The target was a DUF6843 domain-containing protein from Bacillales.

Target sequence: MLIVNSGSPDFRAINYYLPKEFEGCAVILYNQKDASPLTISNDKEIDIIFDENGFFKTSSPKDFGWQSEDDSGYHKANYFSGGTPLAKKDIHSHNSGSYGGDNAEDIQHESISVKTKDACQADLVINIIENNLK

Starting nanobody (VHH) binder, numbered sequentially along the chain: QVQLQESGGGLVQPGGSLRLSCAASGRTFGFKFRSWFRQAPGKEREFVAVALLDKPVTFYADSVQGRFTVSRDDAKNTVYLQMNSLKPEDTAVYYCAITAEGGFYGEGAYWGQGTQVTVSS

All structures and binding outcomes described here were computed, not measured.

## Trial 1: Leu52

Changing Leu52 to Ala in the binder's CDR2 was predicted to tighten binding, and the variant became the running best. Leucine had rested against target Ile126, whereas alanine made no consistent contact. Binder Phe33 now reached Ile126, and the binder's Gly102 backbone gained a hydrogen bond to target Asp123, although binder Tyr105 lost its bond to the target's Lys117 backbone. The smaller residue may have let neighboring loops settle more closely.

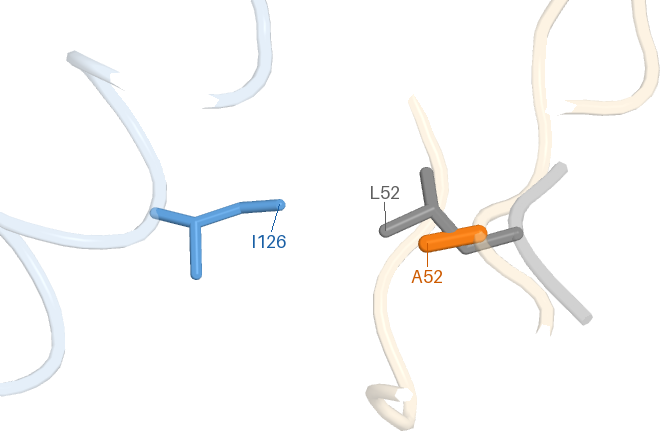
Leu52 to Ala beside target Ile126, with the old side chain in gray, the new one in orange and the target in blue. These views use one predicted model apiece and draw its polar contacts as dashes; the discussion ignores those that don't recur across predictions.

## Trial 2: Phe104

With Phe104 changed to Met in CDR3, the nanobody was predicted to bind more weakly than the running best. The ring had lain against target Cys120, Gln121 and Ala122. Methionine no longer touched Gln121, suggesting that in this setting it covered the patch less fully.

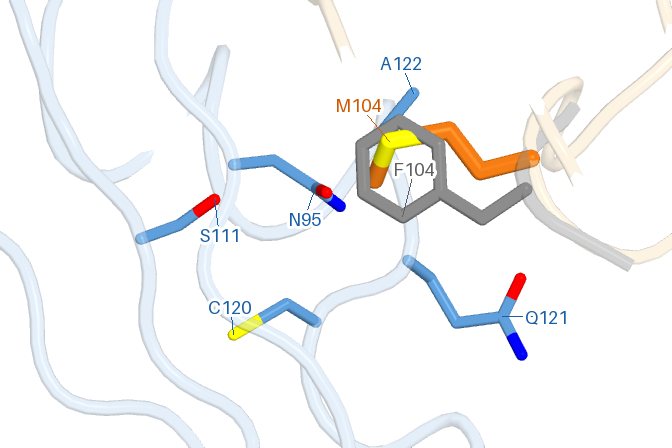
Phe104 to Met, with target Cys120, Gln121 and Ala122.

## Trial 3: Gly102

Changing binder Gly102 to Pro in CDR3 greatly weakened predicted binding. The glycine backbone had hydrogen-bonded to target Asp123, but the variant could not be placed reliably on the target. Proline lacks an amide hydrogen and restricts backbone shape, and either property could have disrupted this close approach.

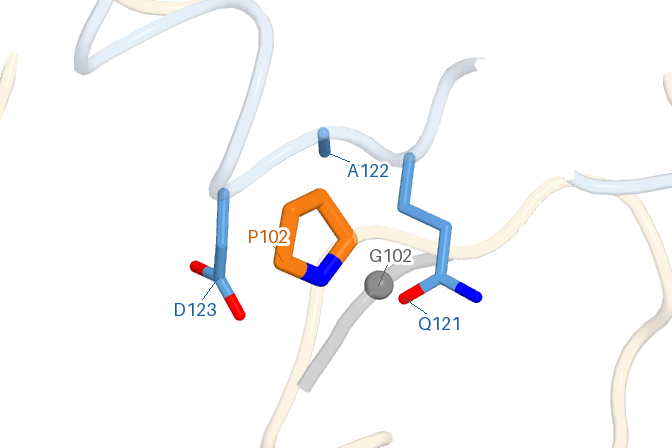
Gly102 to Pro, laid onto the earlier design's pose, with target Gln121, Ala122 and Asp123.

## Trial 4: Thr58

Weaker binding was predicted when binder Thr58 was changed to Ala in CDR2. Alanine preserved the backbone pairing with Ser98, on a target strand, but lost threonine's other hydrogen bonds to target Ser98 and His109. Binder Asp62 also lost its backbone bond to target His94, while binder Tyr105 regained its bond to target Lys117. The threonine hydroxyl probably helped secure the binder along the strand.

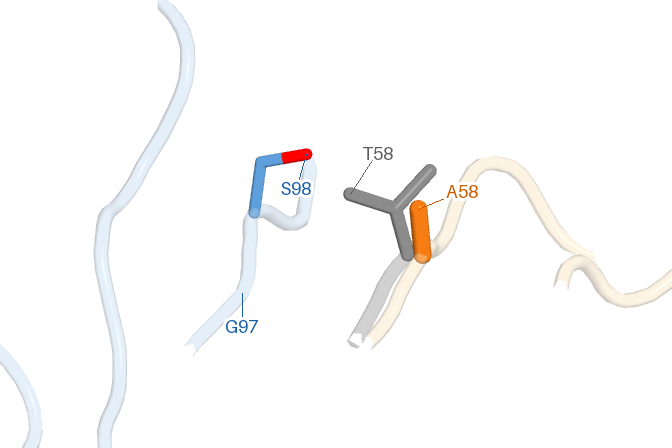
Thr58 to Ala, with target Gly97 and Ser98.

## Trial 5: Phe59

Changing Phe59 to Trp in CDR2 gave a nanobody predicted to bind far more weakly. Phenylalanine had sat between the target's strand residue His109 and helix residues Ala122, Val125 and Ile126. No dependable bound arrangement emerged with tryptophan, whose larger ring system may not have fitted this space.

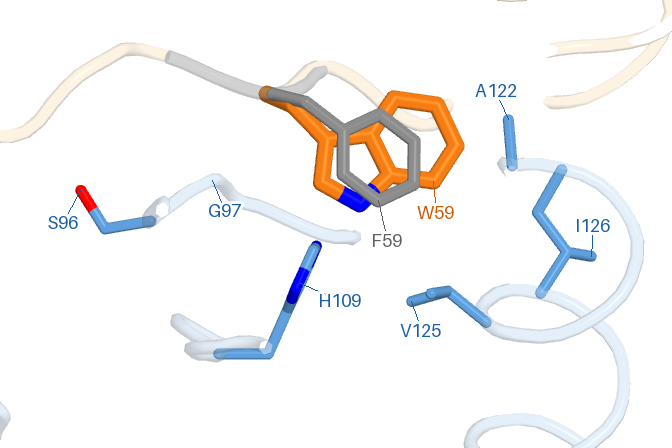
Phe59 to Trp, with target His109, Ala122, Val125 and Ile126.

## Trial 6: Phe59 and Glu101

Together, the binder changes Phe59 to His and Glu101 to Tyr sharply weakened predicted binding. Glu101, in CDR3, had been near the like-charged target Asp123, yet despite removal of that charge, the variant's placement was uncertain. Polar histidine may have suited the largely hydrophobic site of Phe59 poorly, but the effects of the changes were not separated.

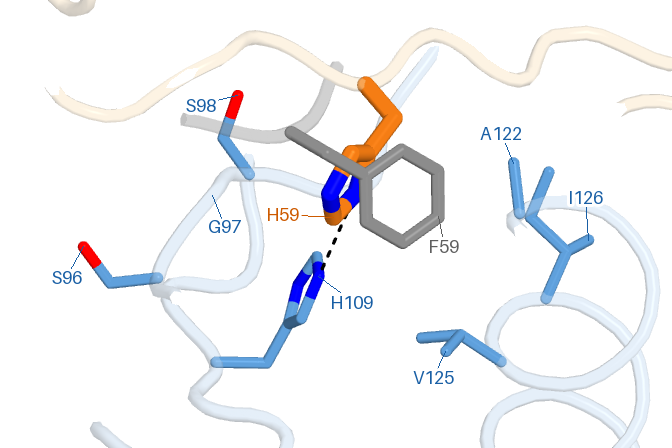
Phe59 to His, with target His109, Ala122, Val125 and Ile126.

## Trial 7: Phe59 and Gly102

A nanobody combining Phe59 to Tyr with Gly102 to Leu was predicted to bind far more weakly. The model gave no trustworthy contacts. Tyrosine added a hydroxyl to a ring that had faced the target helix, and leucine added bulk where the backbone had met target Asp123. Either could have caused crowding.

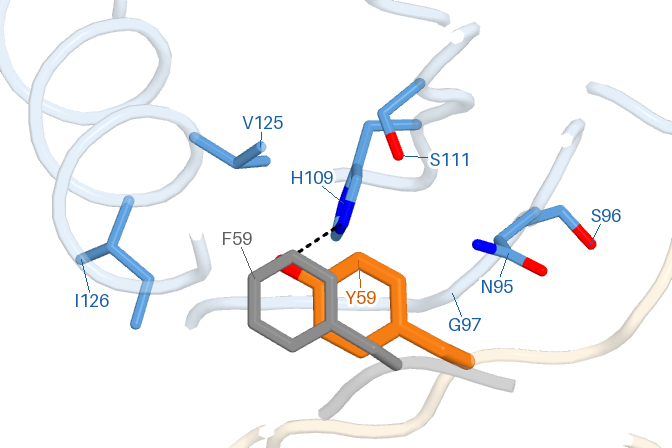
Phe59 to Tyr, with target His109, Val125 and Ile126.

## Trial 8: Phe104

Predicted binding fell steeply when binder Phe104 was changed to Gln. The ring's packing against target Cys120, Gln121 and Ala122 gave way to an ill-defined complex. Glutamine resembles methionine in size but fared worse, suggesting that this patch preferred a nonpolar side chain.

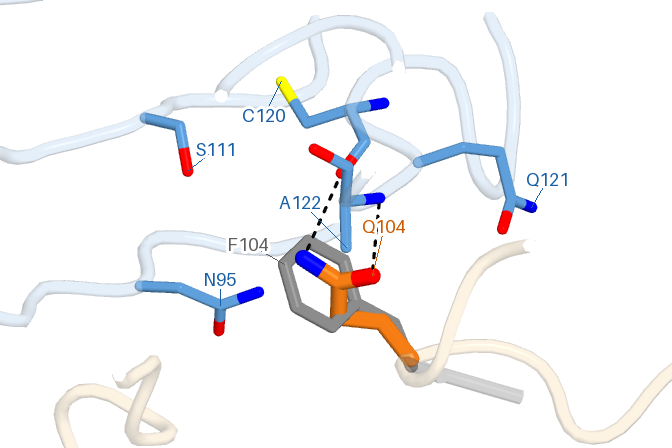
Phe104 to Gln, with target Cys120, Gln121 and Ala122.

## Trial 9: Phe59 and Gly102

Changing binder Phe59 to Val and Gly102 to Asn led to much weaker predicted binding, with no clear position on the target. Valine may have been too short to span target His109 and the helix. Asparagine may also have disturbed the backbone's approach to target Asp123, so neither change could be blamed alone.

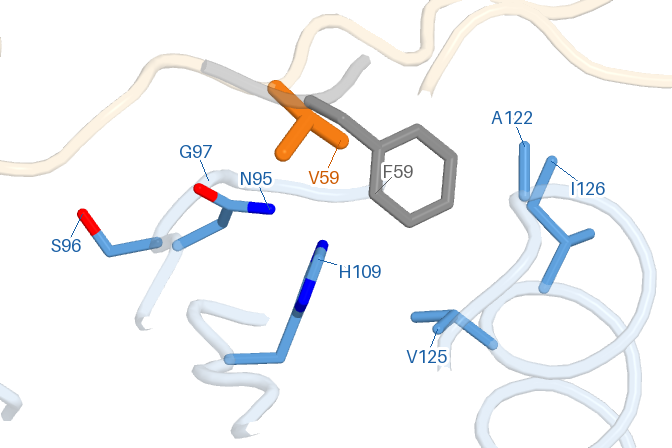
Phe59 to Val, with target His109, Ala122, Val125 and Ile126.

## Trial 10: Phe59 and Gly102

With Phe59 to Leu and Gly102 to Asn, the nanobody was again predicted to bind far more weakly. Leucine offered the target helix more hydrophobic bulk than valine, yet the complex remained unresolved. Loss of the ring, loss of glycine's flexibility, or both could have been responsible.

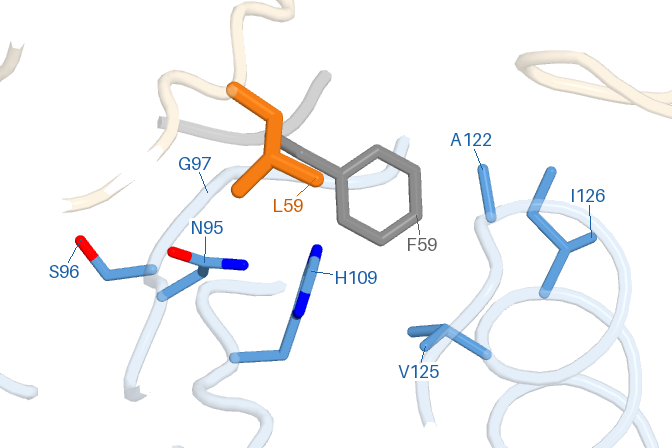
Phe59 to Leu, with target His109, Ala122, Val125 and Ile126.

## Trial 11: Phe33

Changing Phe33 to Tyr in the binder's CDR1 weakened predicted binding by a wide margin. Tyrosine kept the ring's contacts with target Ala122, Asp123 and Ile126 and added a hydrogen bond to Asp123. These contacts did not explain the loss.

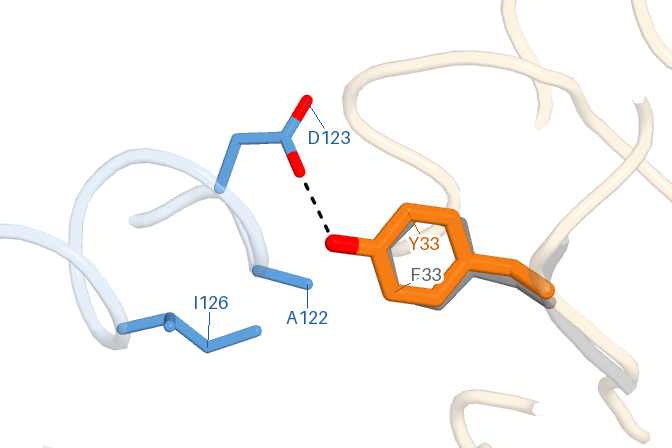
Phe33 to Tyr, with target Ala122, Asp123 and Ile126.

## Trial 12: Thr58

Far weaker binding was predicted for the binder change Thr58 to Glu. Threonine had hydrogen-bonded to target Ser98 and His109, whereas the variant had no reliable binding geometry. A long, charged side chain was probably a poor substitute for a compact hydroxyl-bearing one beside the strand.

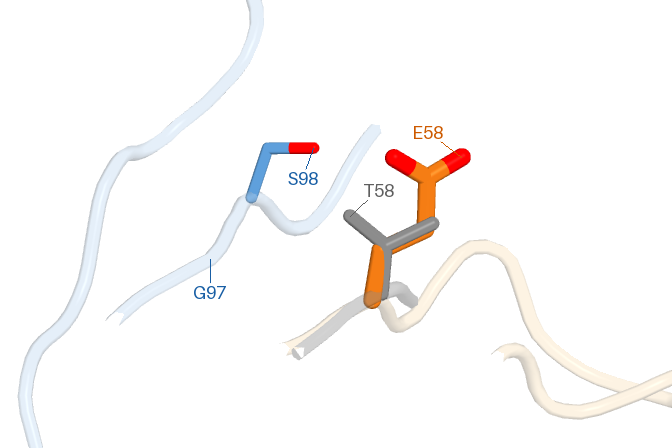
Thr58 to Glu, laid onto the earlier design's pose, with target Gly97 and Ser98.

## Trial 13: Val57

With Val57 changed to Ala in CDR2, the nanobody was predicted to bind more tightly, and Ala57 joined Ala52 in the running best. Valine had touched target Tyr99, His109 and Ile126, while alanine touched only Ile126. Binder Thr58 also lost a hydrogen bond to the target's Ser98 backbone. These losses did not account for the gain, although removing a branched side chain may have eased crowding.

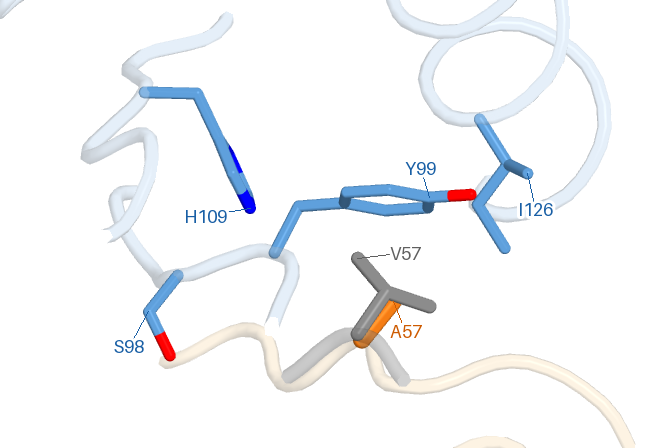
Val57 to Ala, with target Tyr99, His109 and Ile126.

## Trial 14: Pro56

Changing binder Pro56 to Gly in CDR2 made predicted binding much weaker than that of the running best. Proline's packing against target Tyr99 and Gly100 disappeared. Glycine kept the backbone bond to Gly100 and added another to target Gly101, and binder Thr58 recovered its lost bond to target Ser98. Proline's packing and rigidity were apparently worth more than the added hydrogen bonds.

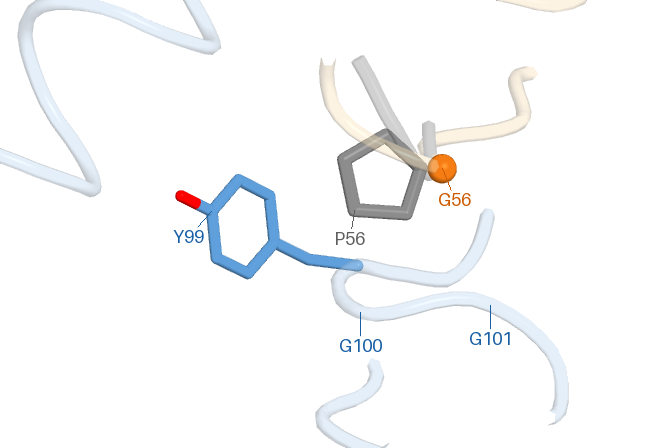
Pro56 to Gly, with target Tyr99, Gly100 and Gly101.

## Trial 15: Phe104 and Tyr105

Changing Phe104 to Met and Tyr105 to Asp in the binder's CDR3 tightened predicted binding, and both changes entered the running best. Methionine kept the packing on target Gln121 and Ala122 and exchanged target Cys120 for Asn95. Aspartate, like tyrosine, lay against target Asp118 and Gln121, despite sharing the charge of Asp118. Target Gln121 gained hydrogen bonds with binder Asp105 and the backbones of binder Gly103 and Met104.

These bonds may have outweighed the repulsion. Methionine alone had been unfavorable in trial 2, suggesting that its effect depended on its neighbors, but that design lacked Ala57, and Asp105 was never tried alone.

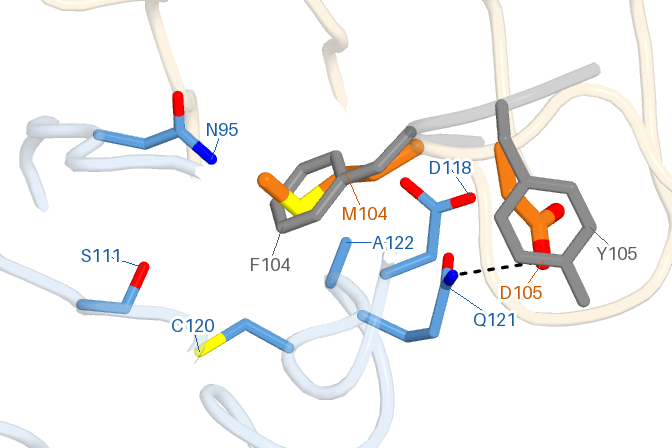
Phe104 to Met and Tyr105 to Asp, with target Asn95, Asp118, Cys120, Gln121 and Ala122.

## Trial 16: Phe59

On its own, Phe59 to Leu left the nanobody predicted to bind more weakly than the running best. Leucine still met target His109, Ala122 and Val125 but no longer reached Ile126. Hydrophobicity alone seemed insufficient without the ring's reach.

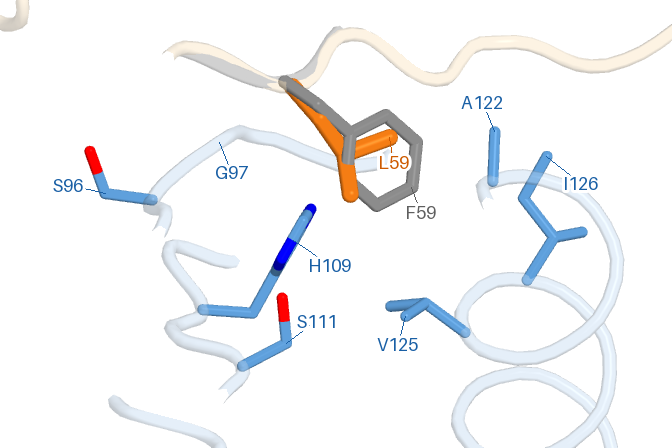
Phe59 to Leu, with target His109, Ala122, Val125 and Ile126.

## Trial 17: Phe33 and Phe59

A large loss of predicted binding followed the binder changes Phe33 to Trp and Phe59 to Asn. Both original rings had leaned on the target helix, with Phe33 against target Ala122 and Asp123, and the variant could not be positioned with confidence. Extra bulk at position 33 or a small polar group at 59 could each have spoiled that packing.

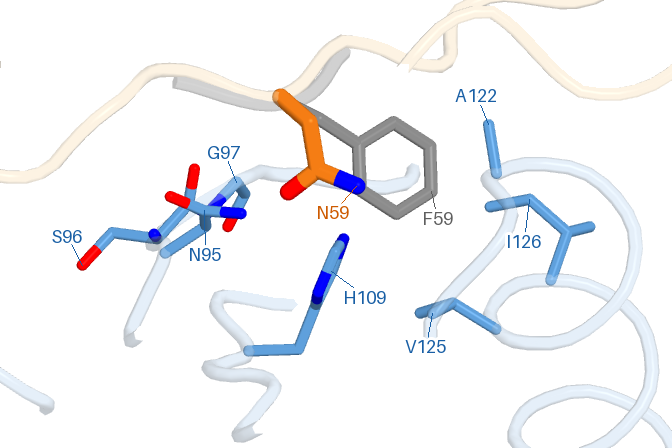
Phe59 to Asn, with target His109, Ala122, Val125 and Ile126.

## The final design and the target's preferences

The best design came from trial 15 and carried Leu52 to Ala, Val57 to Ala, Phe104 to Met and Tyr105 to Asp. It was predicted to bind far more tightly than the starting nanobody, with a confidently modelled interface.

Final sequence: QVQLQESGGGLVQPGGSLRLSCAASGRTFGFKFRSWFRQAPGKEREFVAVAALDKPATFYADSVQGRFTVSRDDAKNTVYLQMNSLKPEDTAVYYCAITAEGGMDGEGAYWGQGTQVTVSS

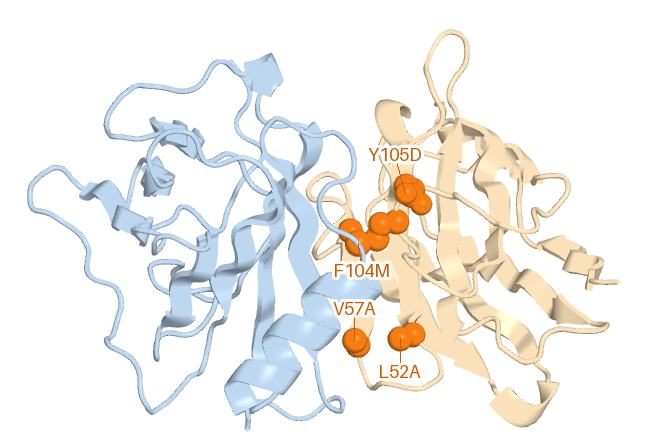
The whole final complex, with the target in pale blue, the binder in pale orange and side chains that differ from the start as orange spheres.

The predictions favored a binder that paired its backbone with the target's His94 to Gly100 stretch, through binder Pro56, Thr58, Tyr60 and Asp62, while packing against the adjacent helix. Rigid proline was preferred at binder position 56, compact, hydrogen-bonding threonine at 58, and phenylalanine at 33 and 59, with small alanines nearby at 52 and 57. In CDR3, they favored glycine at 102 and a nonpolar residue at 104, with Met104 and Asp105 together engaging target Gln121. Salt bridges from binder Glu44 to target Lys117 and from binder Lys55 to target Glu130 were present but untested.

The predictions argued against replacing binder Phe59 or Gly102, although several such changes were tried only in pairs. They also disfavored tyrosine at 33, glycine at 56, alanine or glutamate at 58, and glutamine at 104. Extra hydrogen bonds alone did not ensure tighter predicted binding.